Biochemist: The target is L-2-amino-thiazoline-4-carboxylic acid hydrolase from Paratractidigestivibacter sp., with this sequence: MDKLAKIFDNGKKINVIKDVAVQTIGAEETQRAWAQARGILAELLAKYPQLTPKEEEHADLIFSHIAVYRALMAAHPDVAMKIMEQGEAVTAKQTGATFQKVVRLPLGKTLFFKAFAAGCKSGFGPEAGFANTVHAATASEYRMDMTACPYATYCTAEGCPELTHIFCDNDLYAYAHLDGIRFAREETLGTGGTKCDFWLKRD

The starting design is a 73-residue minibinder: NELEKKESLTAIKFYDSIGDPDKSAYEAFKDIADLMSGNKKLEKYVKDNYEDDDWEKFTKDVTKMRKKVLGRN

Structure prediction before any mutation:
């Protein structure tokens, strides 16, 4: 399976956004926009060719969203952001619902903090293009300041910094409503902050 | 109250997903959540045998499951 087929044609998030686009601008206009977006994605992938596997995982997601957003902005600027926001929220809410099932189990909150800390170390570290400082990582608390983020970096570099917030908002949908867990984030790089200040704590 | 081989293998995968160096936090927790949701017998076992702070007990029990199902003494 070629890369565009994997990350775009079969991309779960992109296909959910596509469903929202169909509901908003109709199937014909959506098909035109997706054809343009596929071409834009190919150009973005060629523009940034020397990524590590961990960097590439994030970039594939970011570039797919940028490509769709740019295609929608070209033909439908009055609804492009709405489509991106609504589509991203669908999958983010599904993720939050899935996490909620686990944290309601007896071991689930401990699993959450252990998996969150391990995953942040492996997937959101400097090898993936992030700059962060972990201040606490226990079975009941995670505090981290993120000062550089590929999501903000690429959206800015590609002239659409206003898109960044849809990625930041995923964290709210995923973590803000989990039983027995507090989530706080007072600033983000996507809203003009100097950092993303993540704080999660078990009640 | 005894897990079958299938549930034990799922519990082992579940435990091992926490430390996977190739997953983001989102992916790791999502995979753990999907494994648990797909196995009602394991879910019931966890509810019946563990309290919220029984992680060390669960770790020891996974070690026993691993020996019984995958390894030898």
């Amino acid at each position: 399976m070629d890369k565009l087929a994997k990350i775009f044609d079969n991309g779960k998030k992109i296909n959910v956004i596509k469903d929202v686009a169909v509901q908003t601008i109709g199937a014909e206009e959506t098909q035109r926009a997706w054809a343009q977006a596929r071409g834009i994605l190919a150009e973005l992938l060629a523009k940034y060719p020397q990524l590590t596997p961990k960097e590439e995982e994030h970039a594939d997601l970011i570039f797919s969203h940028i490509a769709v957003y740019r295609a929608l902005m070209a033909a439908h600027p009055d609804v492009a952001m709405k489509i991106m926001e609504q589509g991203e929220a669908v999958t983010a809410k599904q993720t939050g619902a899935t996490f909620q099932k686990v944290v309601r189990l007896p071991l689930g909150k401990t699993l959450f903090f252990k998996a969150f800390a391990a995953g942040c170390k492996s997937g959101f570290g400097p090898e993936a293009g992030f700059a962060n400082t972990v201040h606490a990582a226990t079975a009941s608390e995670y505090r981290m300041d993120m000062t550089a983020c590929p999501y903000a970096t690429y959206c800015t570099a590609e002239g659409c910094p206003e898109l960044t917030h849809i990625f930041c908002d995923n964290d709210l949908y995923a973590y803000a409503h989990l039983d027995g867990i507090r989530f706080a984030r007072e600033e983000t790089l996507g809203t003009g902050g100097t950092k993303c200040d993540f704080w999660l704590k078990r009640d | 109250n005894e897990l079958e081989k299938k549930e034990s293998l799922t519990a082992i995968k579940f435990y091992d997903s926490i430390g996977d160096p190739d997953k983001s936090a989102y992916e790791a927790f999502k995979d753990i959540a999907d494994l648990m949701s797909g196995n009602k017998k394991l879910e019931k076992y966890v509810k019946d045998n563990y309290e919220d702070d029984d992680w060390e007990k669960f770790t020891k029990d996974v070690t026993k499951m691993r020996k019984k199902v995958l390894g030898r003494n």

Where does it sit on the target?

Structural biologist: On a largely hydrophobic patch, where target helices present Phe99, Val102, Leu111, Phe112 and Ala115. The loop between them adds Leu105, Pro106 and Leu107, and Arg202 lies on a nearby strand. All structures and binding effects here are computed predictions, not laboratory measurements.

Biochemist: What does W55E do, in the binder's fourth helix?

Structural biologist: That variant is predicted to bind worse than the start. Trp55 rests against target Thr110, Leu111 and Lys114, and a charged glutamate probably cannot replace its broad nonpolar face. The variant has no reliable placement, so its contacts are unknown.

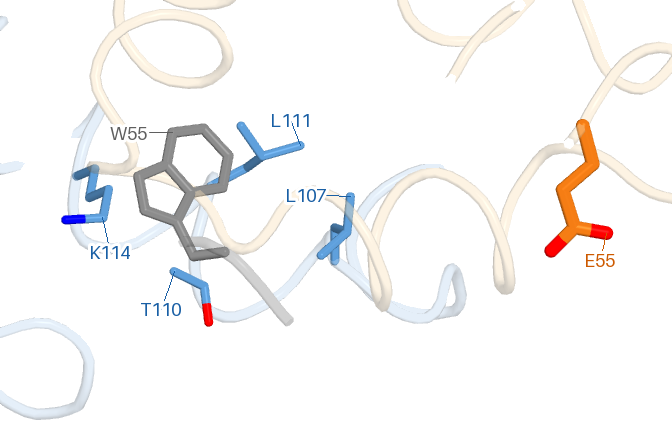
W55E laid onto the earlier pose, with the old side chain gray, the new one orange, and target Leu107, Thr110, Leu111 and Lys114 blue. Dashes in these pictures mark polar contacts in a single prediction; a bond that most other predictions lack is treated as absent in the text.

Biochemist: How about P21N together with A25S?

Structural biologist: Predicted binding is worse. Binder Pro21, in a loop, grazes target Lys54 and Ser122, while Ala25, in helix 2, just reaches target Ala115, Phe116 and Gly119. Both replacements are more polar, but they come together and the pose is uncertain, so I can't blame either alone.

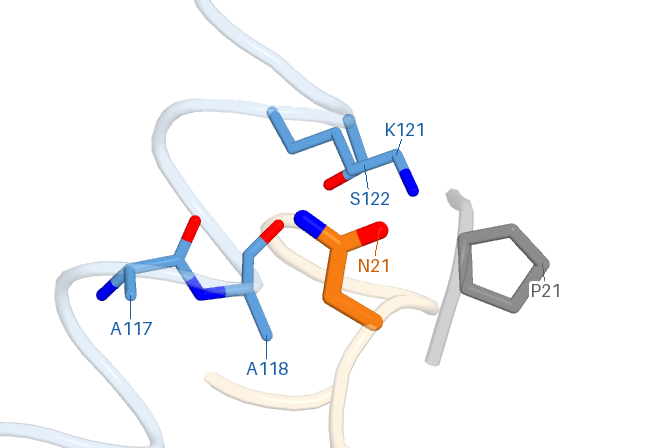
P21N overlaid on the earlier pose, near target Ala117, Ala118, Lys121 and Ser122.

Biochemist: And P21L by itself?

Structural biologist: It too is predicted to bind worse, with no dependable pose. Proline's faint contacts hardly explain that. Its ring restricts the backbone, so it may hold the loop in a shape that leucine doesn't.

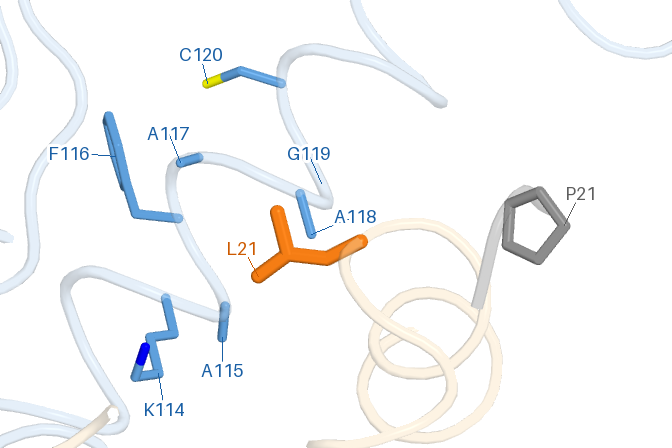
P21L superimposed on the earlier pose, beside target residues Lys114 through Cys120.

Biochemist: What happens with F14G, in helix 1?

Structural biologist: The prediction is for worse binding. Phe14 leans on target Leu111. Glycine removes that side chain and tends to destabilize helices, and either effect could matter, though the variant can't be placed with confidence.

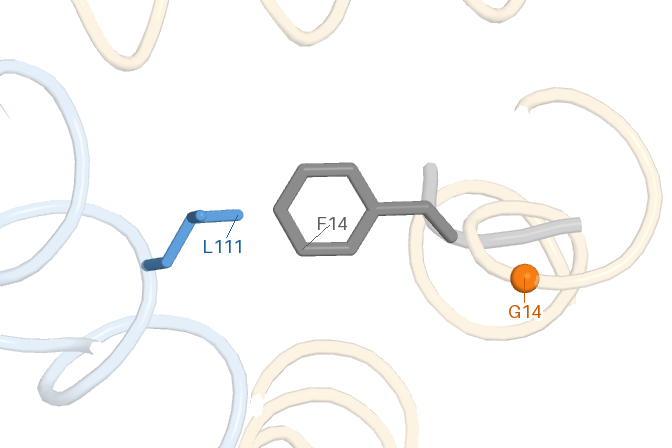
F14G laid onto the earlier pose, next to target Leu111.

Biochemist: What about D52M, in the loop before helix 4?

Structural biologist: It is expected to bind worse. Asp52 forms a salt bridge with target Arg202, and its backbone hydrogen-bonds to target Thr110. The new pose is unresolved, but I infer that this polar spot suits a carboxylate more than a neutral, greasy side chain.

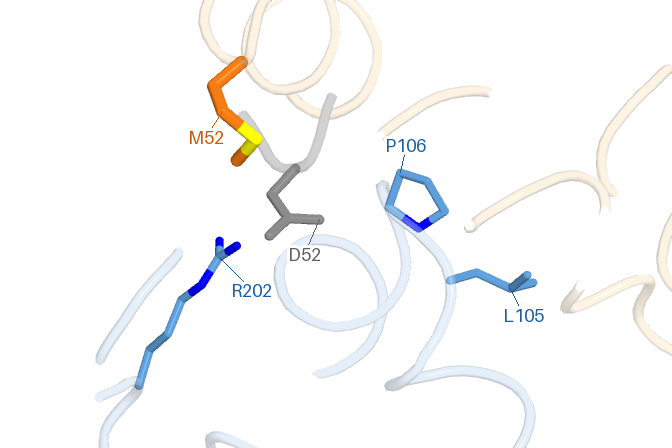
D52M overlaid on the earlier pose, with target Leu105, Pro106 and Arg202.

Biochemist: How does E27V fare, in helix 2?

Structural biologist: Predicted binding is about the same. Neither glutamate nor valine makes lasting contact with the target, which may be why losing the charge matters little. The starting design remains the current lead.

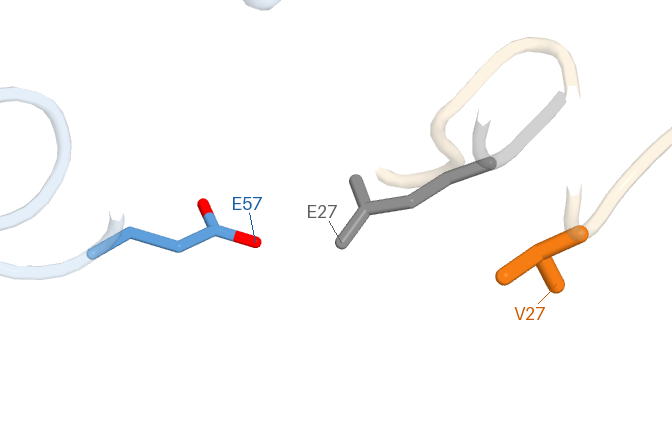
E27V, shown with target Glu57.

Biochemist: And the loop mutation E51N?

Structural biologist: This one is predicted to bind worse. Glu51 only brushes target Leu107, and the shorter, neutral asparagine yields no trustworthy pose. The contacts don't explain the loss.

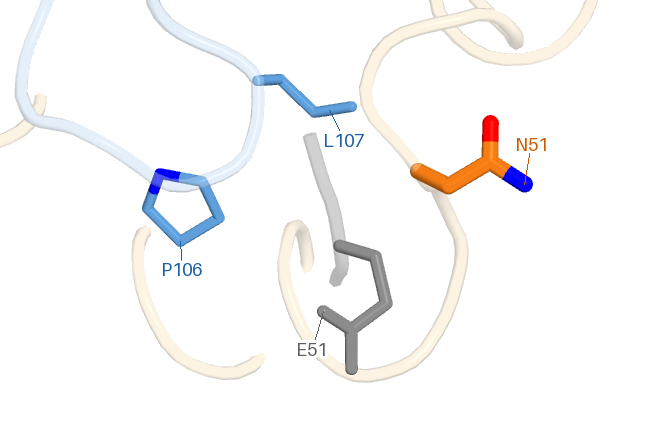
E51N near target Pro106 and Leu107.

Biochemist: What does M36W do in helix 2?

Structural biologist: It leaves predicted binding essentially unchanged, and isn't kept. Tryptophan lies against target Leu105 just as methionine does, and binder Glu43 gains contact with target Pro106. There seems to be room for the larger ring, but no benefit from it.

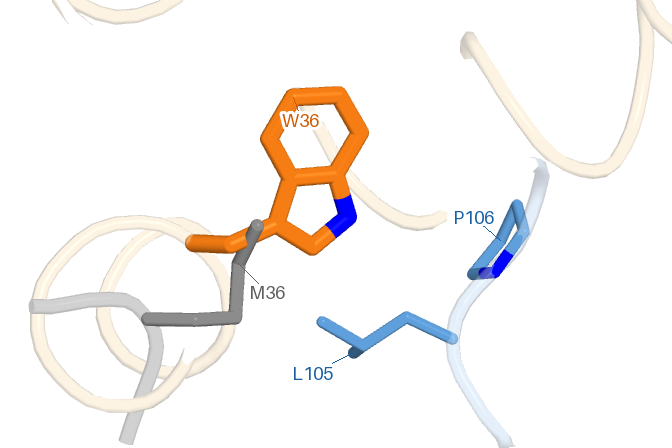
M36W beside target Leu105 and Pro106.

Biochemist: And D22S, in the loop before helix 2?

Structural biologist: It is predicted to bind about as well as the current lead, which stays. Neither aspartate nor serine engages the target steadily. Binder Tyr26 loses contact with target Phe99, at no apparent cost.

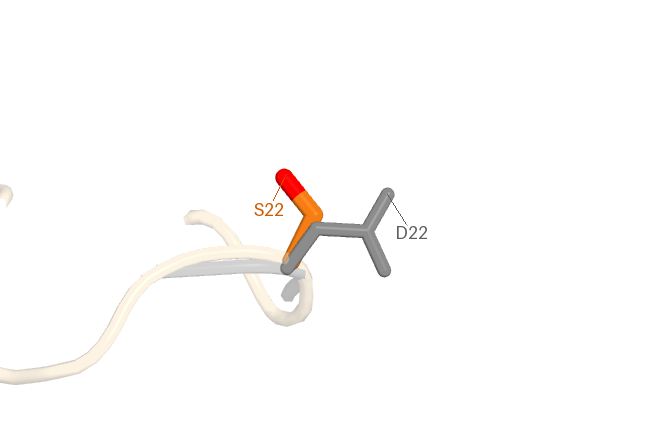
D22S with the old binder laid onto the new pose and no target residue close enough to draw.

Biochemist: Suppose E43Y and D52E come together?

Structural biologist: The pair is predicted to bind better, and becomes the current lead. In helix 3, Glu43 touches target Leu105, whereas tyrosine covers Pro106 too, plausibly a better match for that nonpolar loop. Glu52 gives up aspartate's salt bridge to Arg202. One carbon longer, it hydrogen-bonds to the target backbone at Leu107, Gly108, Lys109 and Thr110, and to the Thr110 side chain. It also nestles against Leu107 and Lys109 and keeps its own backbone bond to Thr110.

Carboxylates suit the exposed amides at the start of a helix, so Glu52 may act as a cap, but neither mutation can be credited alone. Elsewhere, binder Met36 gains target Pro106, and binder Tyr26 loses target Phe99.

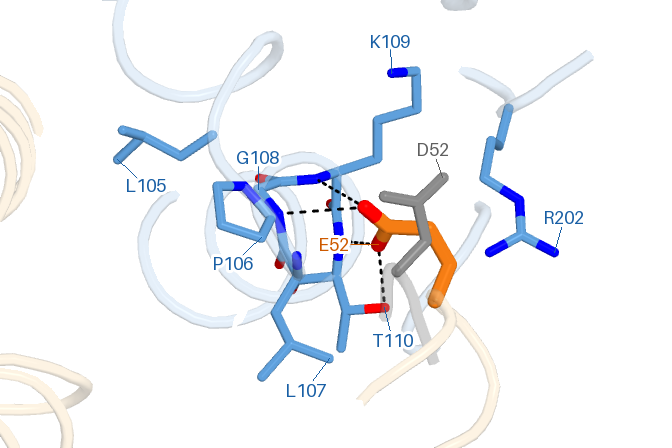
D52E with target residues Leu105 through Thr110, and Arg202.

Biochemist: On that design, what about W55E with F58I?

Structural biologist: Binding is predicted to be far worse. In the current lead, Trp55 meets target Leu107, Thr110, Leu111 and Lys114, and Phe58 also presses against Leu107. Removing both rings from helix 4 probably strips away hydrophobic packing, although no reliable pose emerges. W55E is unfavorable alone in the starting design, while the share due to F58I is unknown.

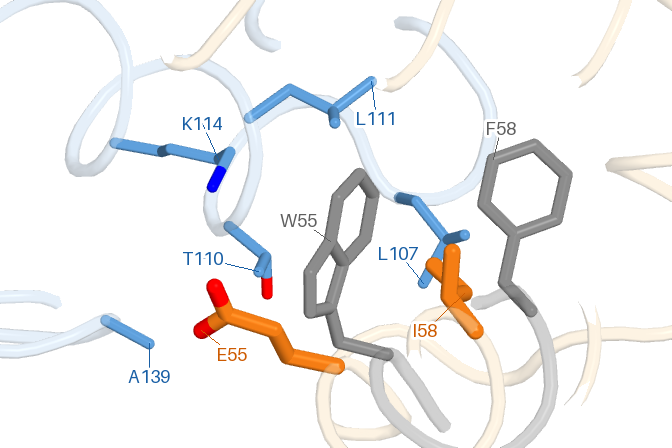
W55E and F58I with target Leu107, Thr110, Leu111 and Lys114.

Biochemist: What comes of D53E, in the loop just before that helix?

Structural biologist: Better predicted binding, so it is carried forward. Both aspartate and glutamate form a salt bridge with target Arg202, and binder Met36 loses its contact with target Pro106. The longer side chain may reach the arginine more comfortably, but the contacts alone don't show why it helps.

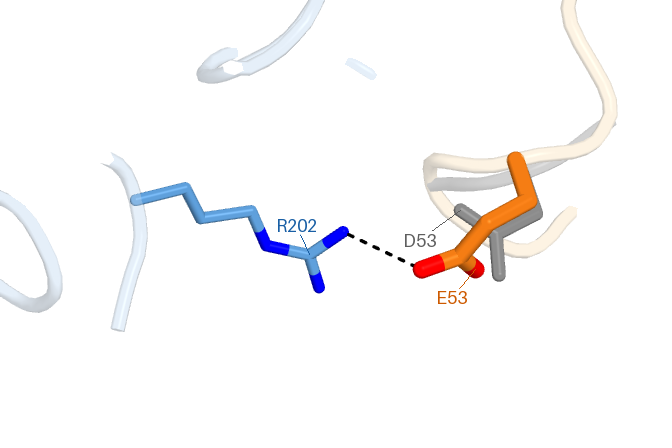
D53E beside target Arg202.

Biochemist: And F29M, in helix 2?

Structural biologist: That variant is predicted to bind far better, and takes over as the current lead. Methionine touches the same target residues as phenylalanine: Phe99, Val102, Phe112, Ala115 and Phe116. Binder Ile18 and Ile32 even lose their contacts with target Leu111 and Val102, respectively. My inference is that fit improves, with a flexible chain settling among the target's rings more easily than another rigid ring.

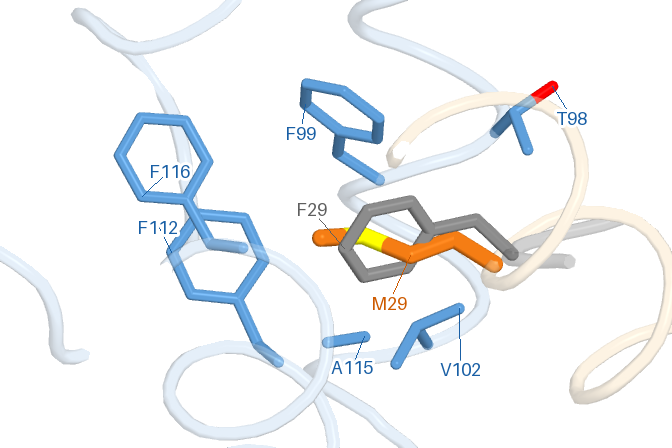
F29M among target Phe99, Val102, Phe112, Ala115 and Phe116.

Biochemist: What does P21T do in this background?

Structural biologist: It is predicted to bind far worse, although neither residue holds a steady contact with the target here. The changes lie elsewhere: binder Ile18 trades target Lys114 for Leu111, and binder Met29 loses target Phe116. Binder Ala25 gains target Ala115, and Glu52 gains a hydrogen bond to the target's Leu107 backbone. As with the other replacements at this position, losing proline's stiffness may alter how the loop positions its neighbors.

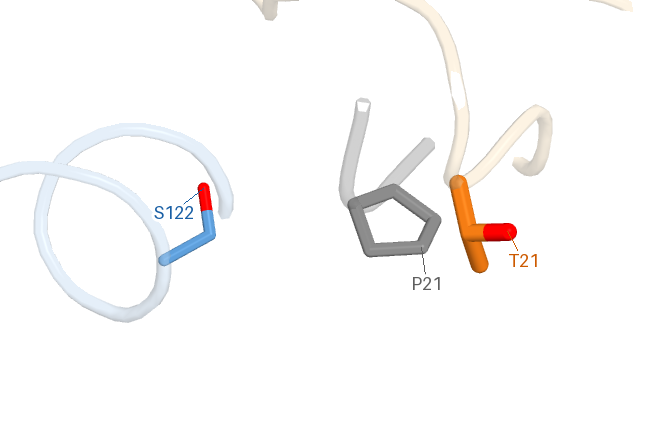
P21T near target Ser122.

Biochemist: How about M29V?

Structural biologist: Far worse binding is predicted, so methionine stays. Valine keeps target Phe99, Val102 and Phe112 but loses Ala115 and Phe116. New contacts from binder Ile18 to target Leu111, and from binder Ala25 to target Phe116 and Gly119, don't compensate. Taken with phenylalanine, this suggests the pocket favors both reach and flexibility, which short, branched valine lacks.

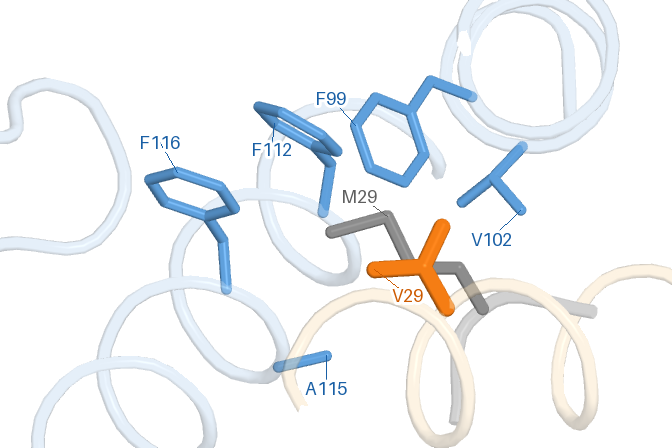
M29V among target Phe99, Val102, Phe112, Ala115 and Phe116.

Biochemist: And A25M, one helical turn away?

Structural biologist: It is predicted to bind better, and is kept. Alanine only skims target Phe99, Ala115, Phe116 and Gly119, while methionine settles against Phe99, Phe116, Gly119 and Cys120. It probably fills nonpolar space beside Met29 that a methyl group leaves empty.

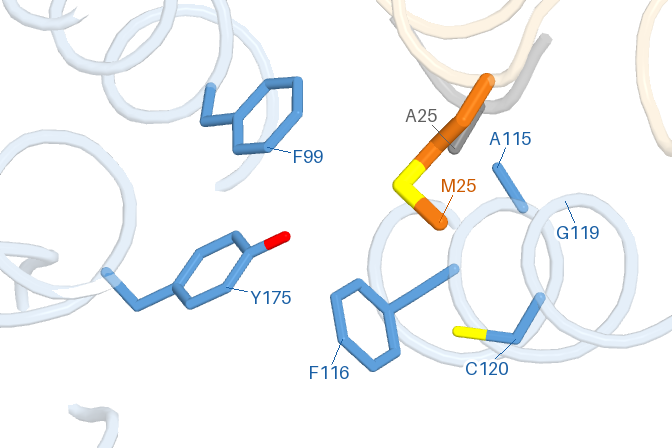
A25M with target Phe99, Ala115, Phe116, Gly119, Cys120 and Tyr175.

Biochemist: Which design is best overall?

Structural biologist: The one carrying A25M, F29M, E43Y, D52E and D53E. It is predicted to bind far better than the start, with a confidently modelled interface: NELEKKESLTAIKFYDSIGDPDKSMYEAMKDIADLMSGNKKLYKYVKDNYEEEDWEKFTKDVTKMRKKVLGRN

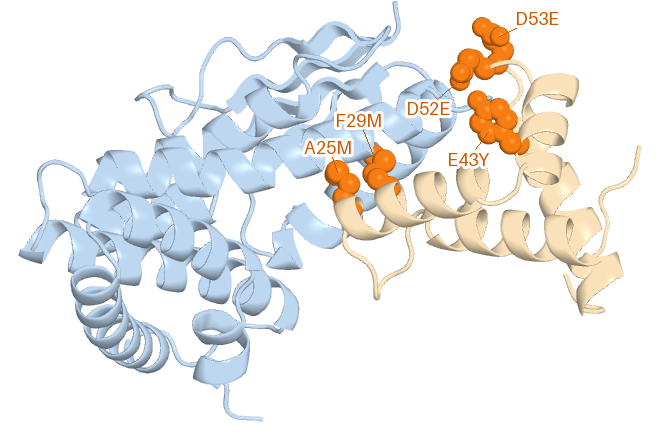
The final complex, with the target pale blue, the binder pale orange and side chains that differ from the start as orange spheres.

Biochemist: So what does this target want from a binder?

Structural biologist: The predictions favor long, flexible, nonpolar side chains at binder positions 25 and 29, where methionines meet the patch around target Phe99 and Phe116. They also favor keeping the aromatic Phe14 and Trp55 against target Leu111. The target's Leu105 to Leu107 loop is covered by binder Met36, Tyr43, Val46, Lys47, Tyr50 and Phe58, though their individual contributions are less clear.

On the polar side, the favored design has glutamate at 52, bonding to the backbone around target Gly108 to Thr110, and at 53, pairing with target Arg202. The support for Glu52 comes only jointly with Tyr43.

The predictions argue against a short branched residue or a phenyl ring at 29, glycine at 14, glutamate at 55 and a nonpolar replacement at 52. They also favor leaving Pro21 and Glu51 alone, since having little contact with the target doesn't make a residue safe to change.